Binder design against a Kerfeldbacteria polymer-forming cytoskeletal protein

A lone phenylalanine, set among small and polar neighbors in a beta strand, is the most distinctive residue of this site on the polymer-forming cytoskeletal protein from a Kerfeldbacteria bacterium. The binder is a 65-residue minibinder. All structures here are computer models, and every binding outcome is predicted from them, not measured.

Target sequence: MFDNRDKRTGETETIIGPTVQVEGNFQGAGDVVVEGQLSGTLKTQKSLRVGEQARVKADVEASDVFVSGEIRGNVKARGRLELTATGKVLGNIETATLVVAEGAVLHGKVTMAGKDALPLEPLEAERPVTGKKNQKSQDGK

Starting binder: SGAAAAVANSIIRSEVNAARRLLGRRGRYRFNMDFRVRVRDDDDGEVDEVDVNADVEVEVDDDDD

Predicted complex (target, then binder):
């Protein structure tokens, strides 16, 4: 019952099982679940879920990222990055929303993408100080 | 061939399906896959692997016909 019904409603999810290792550049459009090992780069238009057993040594970009295992590398979650109690991220993070459960480990710099991507206010991106002009011409000087 | 090929085919199939869902009525989505799949057999430790090197284009054409 559960098998047949679930297959009919969605084979849009990519699952990398516990005995599977993927190395290289992965680009996709769907939800990705990693329960094994992945290294290199992973990009998807939808969500990434990193299972408790999973080890990811990669730069990751997704809409939402849910981490119960380990990611070593930079994580870009345009929407939400959520670390569960067993989640561990070692690397820099860029996301609009960050949720960290009790017990999770986060080590690296966090940048909130929505505030840096397209500032409508006269806020200098490289200097958080007052409105003194900060854009020296990068081209010459 | 073996377990790694089955995993690679599953990945490609699910991503093609996902691209169709993303496009909905009309569009074209292209992705390049350049990765290696390795699957370890826990019984004898033998590793089955396959290289995937594909340029995939998914097109949904729901134009006025």
């Amino acid at each position: 019952m559960f098998d047949n019904r679930d297959k009919r409603t969605g084979e849009t999810e990519t699952i990398i099982g516990p005995t599977v290792q993927v190395e290289g550049n992965f680009q996709g459009a769907g939800d990705v679940v990693v329960e094994g090992q992945l290294s290199g780069t992973l990009k998807t238009q939808k969500s990434l879920r990193v299972g408790e057993q999973a080890r990811v040594k990669a730069d990751v970009e997704a809409s939402d990222v849910f981490v119960s295992g380990e990611i070593r590398g930079n994580v870009k979650a345009r929407g939400r990055l959520e670390l569960t109690a067993t989640g561990k991220v070692l690397g820099n993070i860029e996301t609009a929303t960050l949720v960290v459960a009790e017990g999770a480990v986060l080590h690296g710099k966090v940048t909130m993408a929505g505030k840096d991507a397209l500032p409508l206010e006269p806020l200098e991106a490289e200097r958080p100080v007052t409105g003194k002009k900060n854009q020296k011409s990068q081209d010459g000087k | 061939s073996g377990a790694a090929a089955a995993v690679a085919n599953s990945i490609i199939r699910s991503e093609v399906n996902a691209a169709r869902r993303l496009l909905g009525r009309r569009g074209r989505y292209r992705f390049n896959m350049d990765f290696r799949v390795r699957v370890r057999d826990d019984d004898d430790g033998e590793v089955d692997e396959v290289d995937v090197n594909a340029d995939v284009e998914v097109e949904v054409d729901d134009d006025d016909d």

That phenylalanine is the target's F26. The binder's helix lies across it and the nearby T12 and T14, while binder strand residues D34, R36, R38 and R40 form backbone hydrogen bonds with target N25, E23, Q21 and T19, respectively. Each step changes the binder and is compared with the working design, the best one so far.

Step 1. I11->Y + A18->I enlarges two helix residues: I11 packs against target T14 and F26, and A18 against target T12 and A29. The result is a large predicted loss, and the starting binder remains the working design. The variant has no reliable placement on the target. An aromatic ring or a branched side chain may crowd the helix off the surface, but the two cannot be judged separately.

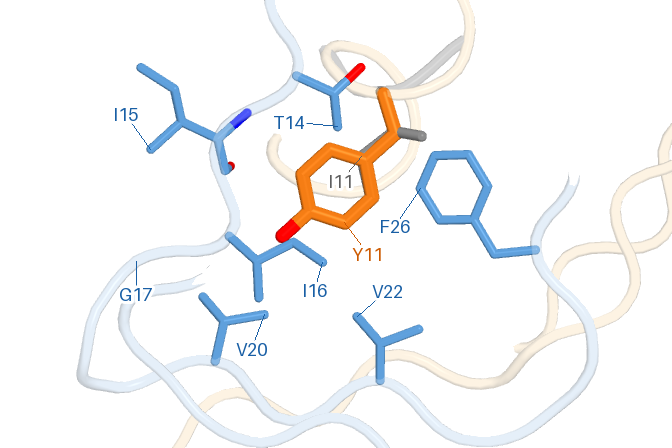
I11->Y, overlaid on the earlier pose near target T14, V22 and F26, with the old side chain gray, the new one orange and target residues blue. Here and below, any dashes link polar atoms that lie close in one sampled model; the description keeps to bonds found in a majority of the models.

Step 2. In E15->D + A18->K + R40->N + D42->E, the best-connected original residue is E15, which hydrogen-bonds to target T14 and the backbone of A29 and G30, and packs on F26 and G28. A18 rests on target T12 and A29, R40 pairs with T19, and D42 grazes T19. The predicted effect is strongly negative, with no dependable pose. Aspartate may be too short to bridge glutamate's partners, and lysine too large for position 18.

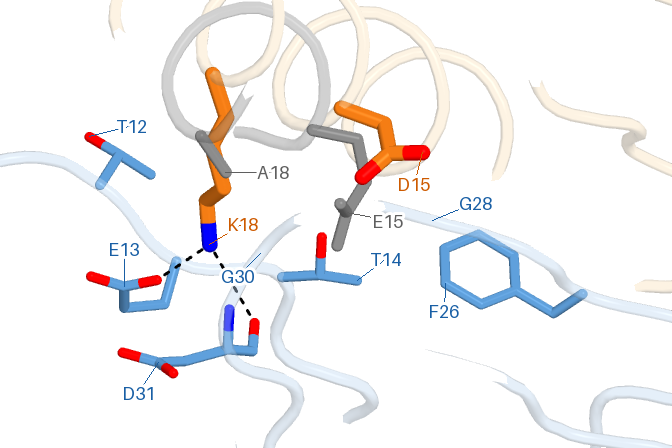
E15->D + A18->K beside target T12, T14, F26, G28 and G30.

Step 3. I11->M + S14->A + N32->P alters I11's packing on target T14 and F26, the hydrogen bond from S14 to T14, and N32's faint contact with target N25 and Q27. A predicted gain makes this the working design. M11 keeps both partners and adds target V22, A14 packs on T14, and P32 just brushes Q27. Flexible, unbranched methionine plausibly reaches further into the hydrophobic patch, though the credit belongs to the three changes together.

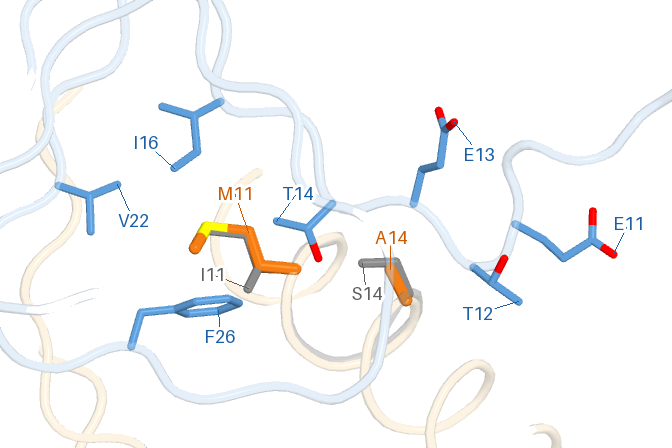
I11->M + S14->A with target T14, I16, V22 and F26.

Step 4. A3->R + F31->M replaces a helix residue with no steady target contact and a strand residue lying on target Q27. The predicted effect is positive, and both changes carry forward. R3 stays clear of the target, while M31 covers Q27 and G28. Binder R30 gains a backbone hydrogen bond to Q27, P32 packs on Q27, and R21 meets target T9. The slimmer methionine may let this end of the strand settle closer.

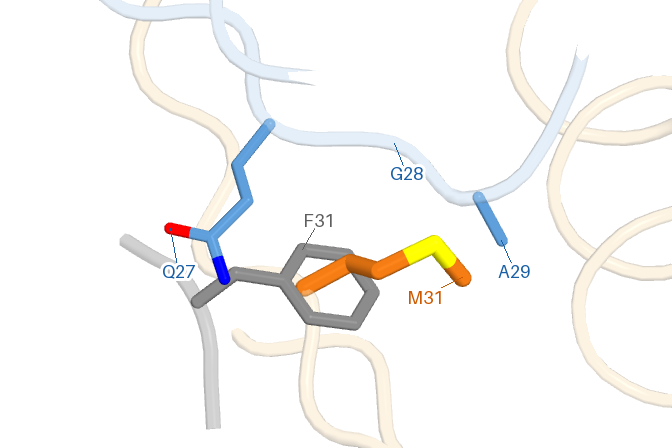
F31->M next to target Q27, G28 and A29.

Step 5. A19->G + R21->V + R38->D involves A19, which grazes target A29, and R21, which packs on T9. R38 pairs with and packs against target Q21 and forms a salt bridge with E23. The predicted loss is large, and no convincing complex emerges. Aspartate would put a negative charge beside E23, and glycine and valine both favor a helix less than the residues they replace.

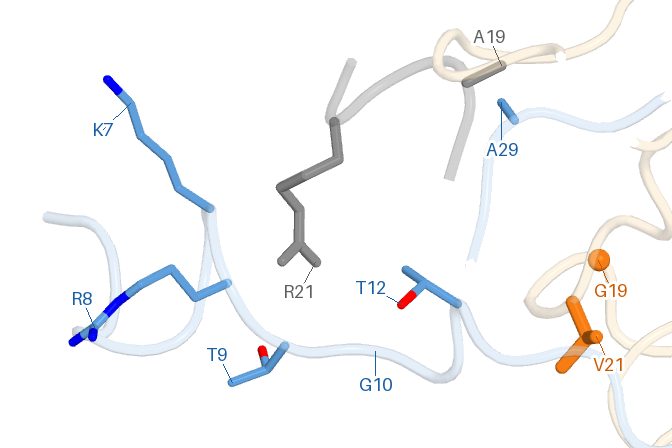
R21->V + A19->G, overlaid on the earlier pose near target T9, T12 and A29.

Step 6. M11->F + V37->P changes the methionine on target T14, V22 and F26 and a valine in light contact with V20, Q21 and V22. Here the predicted effect is sharply negative, and the binder's position becomes uncertain. Proline lacks a backbone NH and could distort the middle of the paired strand. The rigid ring at 11 may also fit poorly.

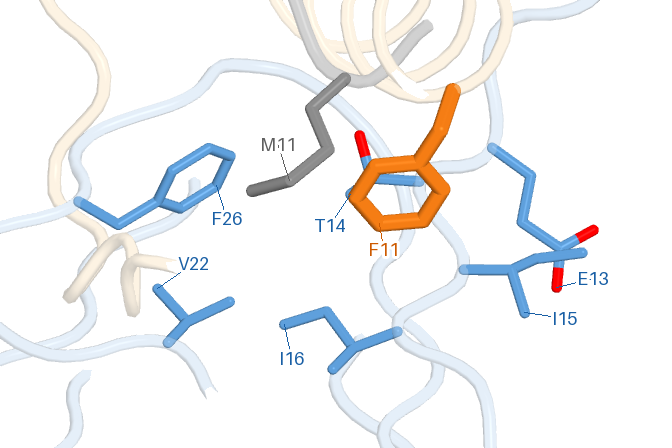
M11->F, overlaid on the earlier pose among target T14, I16, V22 and F26.

Step 7. Before A18->G + L22->Q + F35->L, A18 touches target T12 and A29, L22 touches Q45, and F35 spans V22, G24, N25 and F26. A large predicted loss follows, without a trustworthy pose. All three changes reduce nonpolar surface. Because target G24 has no side chain, it probably leaves room that a broad ring fills better than leucine does.

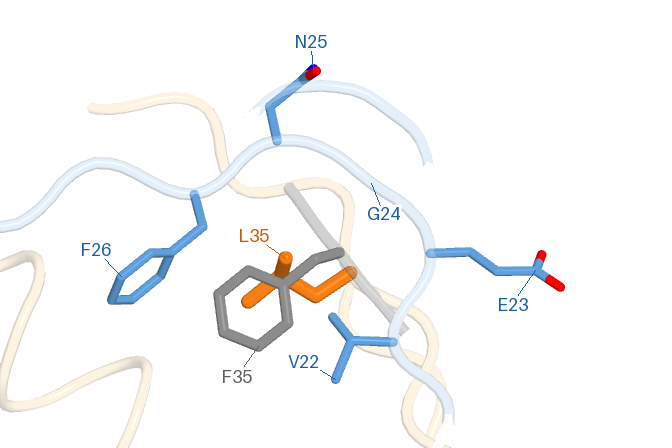
F35->L opposite target V22, G24, N25 and F26.

Step 8. R21->E + Y29->M replaces the arginine on target T9 and a tyrosine that packs on target G28, A29 and Q45, hydrogen-bonding to Q45 and the G28 backbone. The predicted effect is neutral, so the working design stays. E21 packs on target T12, and M29 retains contact with A29 and Q45. The tyrosine's hydrogen bonds appear dispensable, unless E21 offsets their loss.

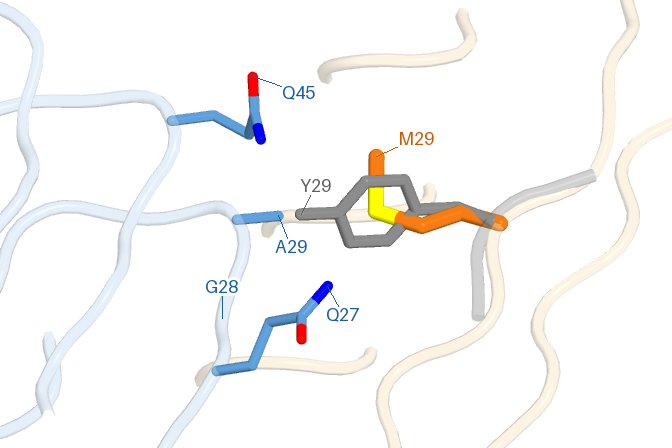
Y29->M near target G28, A29 and Q45.

Step 9. A19->F + D34->Q + F35->S + R38->N combines a change at A19, just touching target A29, with three on the strand. D34 pairs with target N25, F35 covers V22 and G24 through F26, and R38 engages Q21 and E23. The variant suffers a large predicted loss and cannot be placed with confidence. Serine strips away the ring at 35 and asparagine removes the charge facing E23, either of which could be costly.

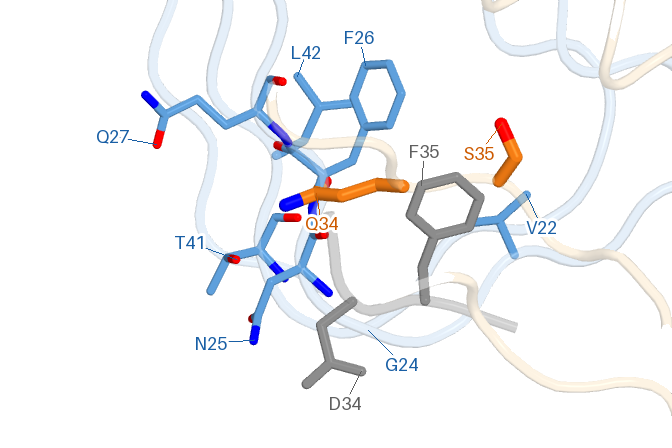
F35->S + D34->Q, overlaid on the earlier pose near target V22, G24, N25 and F26.

Step 10. M11->K + A18->V returns to the helix, where M11 lies on target T14, V22 and F26, and A18 on target T12 and A29. The predicted effect is heavily negative, with no settled pose. Lysine is about as long as methionine but would bring a charge into a largely nonpolar patch. Valine adds branching where space may be tight.

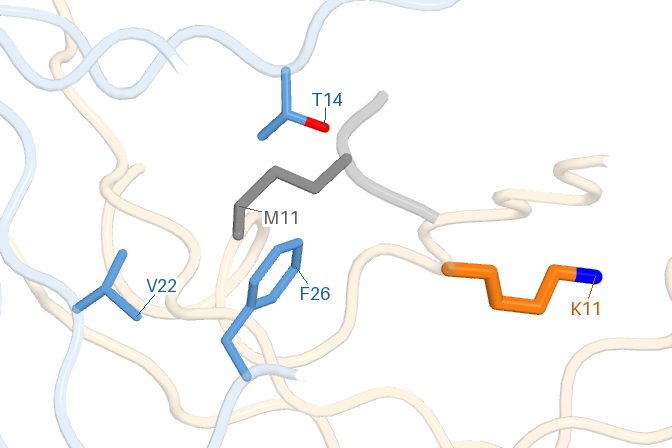
M11->K, overlaid on the earlier pose with target T14, V22 and F26.

Step 11. A18->Y + R21->Q + R38->H alters A18's contact with target T12 and A29, R21's with T9, and R38's with Q21 and E23. This brings a large predicted loss, and the model finds no reliable arrangement. Every replacement of A18, larger or smaller, has accompanied such a loss. That suggests a close fit for a methyl group, although the position never changes alone.

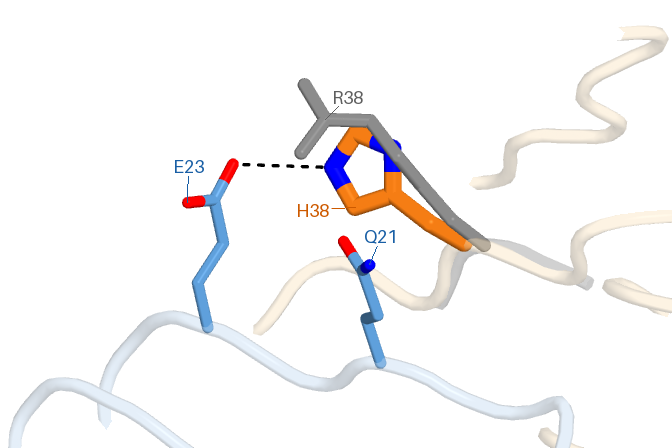
R38->H beside target Q21 and E23.

Step 12. Y29->L + R38->H exchanges the tyrosine on target G28, A29 and Q45 and the arginine that pairs with Q21 and salt-bridges E23. The outcome is a predicted loss. L29 touches only target A29, while H38 keeps the backbone pairing and packs on Q21 and E23 without a salt bridge. The contacts of binder R21 with T9 and R30 with Q27 also disappear. Lost charge pairing may contribute. Since H38 still permits a pose here, step 11's larger loss probably involves its other changes.

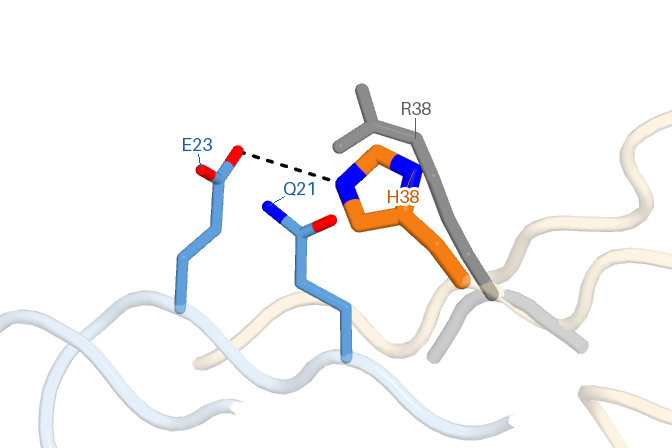
R38->H with the target side chains Q21 and E23.

Step 13. D42->P + V50->A changes a loop residue that skims target T19 and a second-strand residue with no steady target contact. The predicted effect is positive, and this becomes the working design. Neither new residue holds a target contact, and binder R21 leaves T9, so contacts do not explain the gain. Proline may stiffen the loop beyond the paired strand.

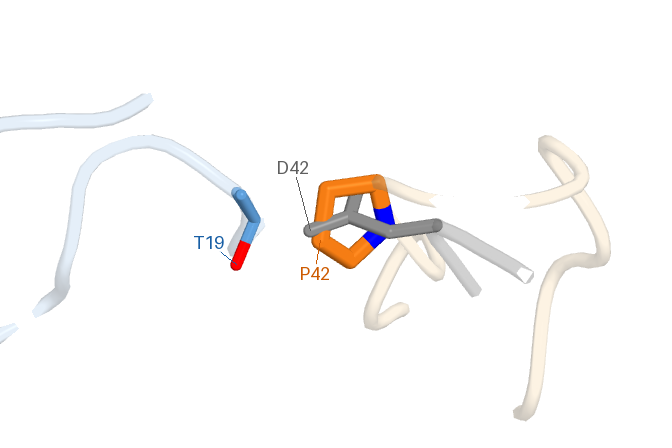
D42->P near target T19.

Step 14. L22->F + P32->H puts aromatic rings in place of residues packing on target Q45 and Q27, respectively. The pair gives a predicted loss. F22 still meets Q45, but H32 only brushes target N25, F26 and Q27. Proline's compact ring may hold the strand against Q27 more effectively, though the added bulk at 22 could also matter.

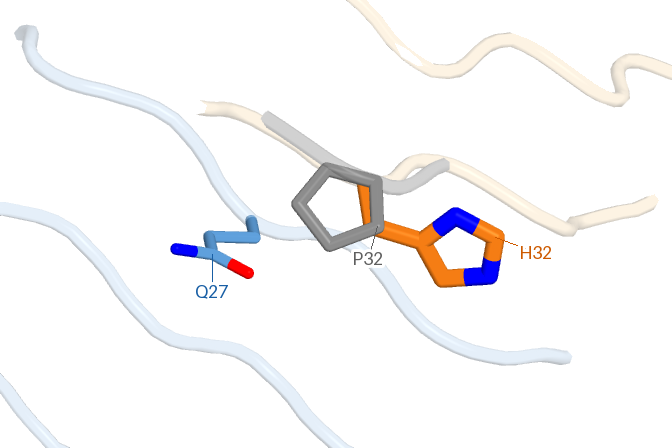
P32->H beside target Q27.

Step 15. Of the residues in N9->R + Y29->M + D44->T + E49->V, only Y29 steadily engages the target, packing on A29 and Q45 and hydrogen-bonding to Q45 and the G28 backbone. With a predicted gain, all four changes enter the working design. M29 merely grazes target A29, and the others make no steady contact, so the interface offers no explanation. Given the neutral step 8, the benefit may come from the other three, which make the acidic binder less negative.

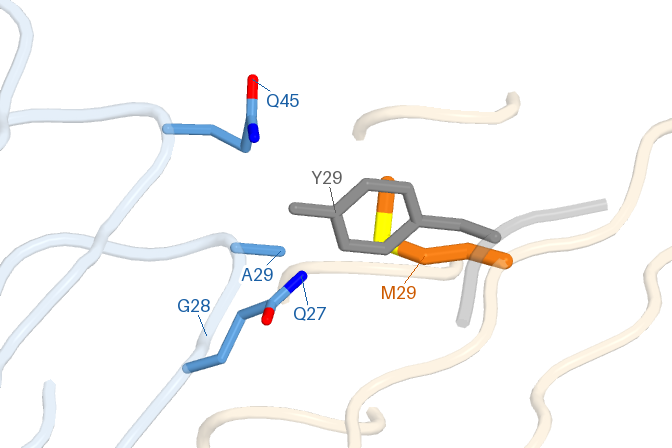
Y29->M alongside target Q27, G28, A29 and Q45.

Step 16. R25->K + D34->N + E57->V includes one interface residue, D34, whose backbone pairs with target N25. The prediction is essentially unchanged, and the working design stands. N34 keeps the pairing, as expected for a main-chain bond, while K25 and V57 stay clear of the target.

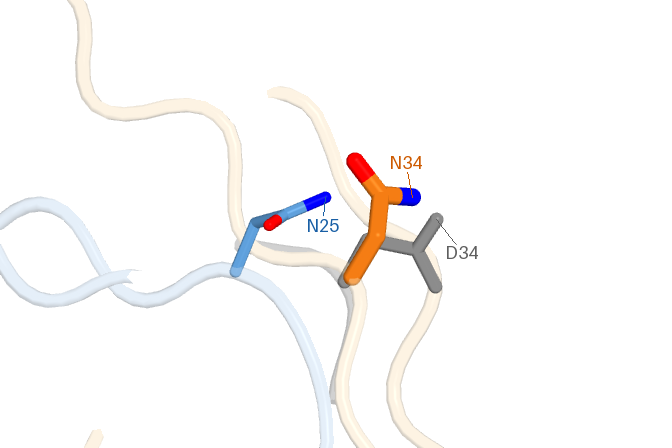
D34->N opposite target N25.

Step 17. In R13->A + A19->K + M31->E + D64->E, R13 grazes target E11, A19 grazes target A29, M31 packs on G28, and D64 has no steady contact. The predicted effect is strongly negative. A13 still grazes E11, K19 brushes target Q27 through A29, and E31 packs on Q27. Binder M33 gains target F26, but M11 loses I16, E15 loses its hydrogen bond to T14, and L22 leaves Q45. New charges at 19 and 31 may displace the helix, weakening contacts well away from the changes.

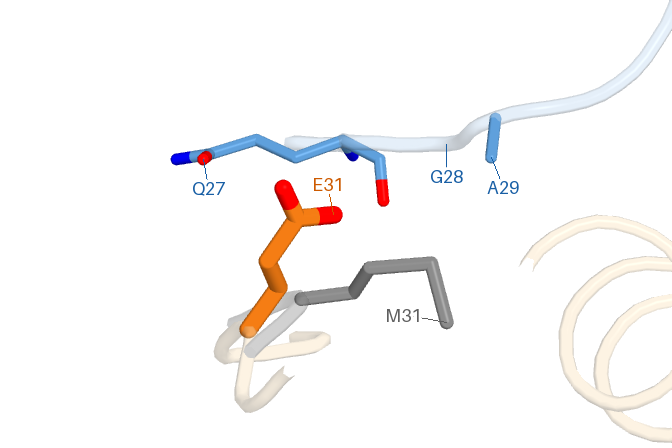
M31->E near target Q27, G28 and A29.

Step 18. D34->N + D65->Q removes the charge from the residue paired with target N25 and from the C-terminal residue, which has no steady target contact. There is no clear predicted gain or loss, and neither change is kept. N34 again preserves the backbone bond, suggesting that its side-chain charge matters little.

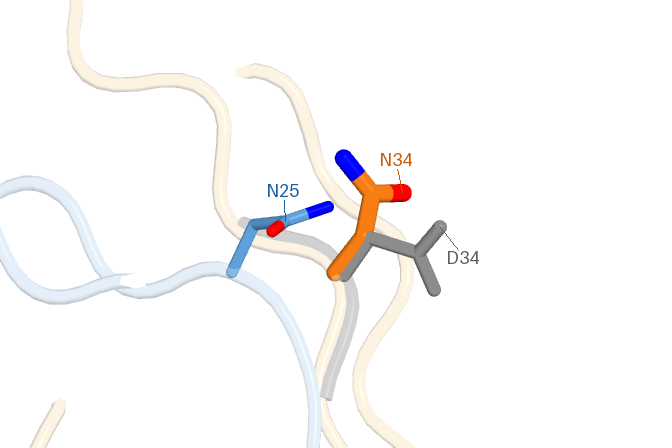
D34->N facing target N25.

The best design is the one from step 15, which also carries the changes from steps 3, 4 and 13. It shows a large predicted gain over the start and has a confidently modeled interface.

Final binder: SGRAAAVARSMIRAEVNAARRLLGRRGRMRMPMDFRVRVRDPDTGEVDVADVNADVEVEVDDDDD

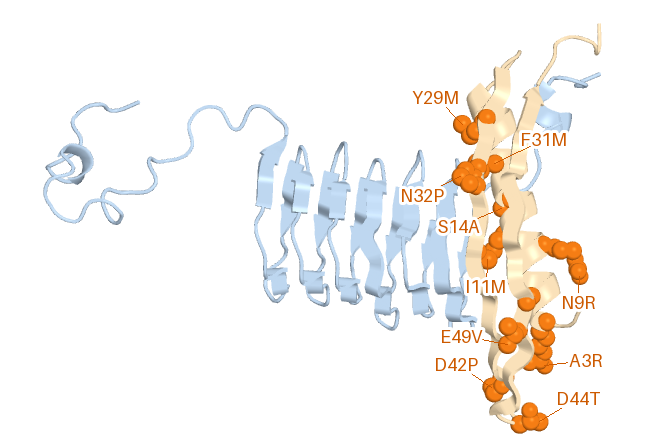
The final complex, with the target pale blue, the binder pale orange and side chains that differ from the start as orange spheres.

The predictions favor a binder that pairs a strand with the target's backbone and covers the adjacent nonpolar patch with a helix. Because every step combines changes, preferences at single positions are inferences. Binder positions 34, 36, 38 and 40 supply the pairing with target N25, E23, Q21 and T19. Aspartate and asparagine both serve at 34, while arginine is preferred at 38, near the acidic E23. F35 offers a broad ring to target V22, G24 and F26, and M31 and P32 give uncharged packing on G28 and Q27.

On the helix, the models favor a flexible, nonpolar methionine at 11, reaching target T14, I16, V22 and F26. They also favor a glutamate at 15, long enough to link T14 with the A29 and G30 backbone, and small alanines at 14, 18 and 19. Binder V7, N17 and L22 complete the contact at target V20, G10 through T12, and Q45. The predictions argue against rings or charge at 11, any substitute for A18, a smaller residue at 35, proline within the paired stretch, and charges at 19 and 31.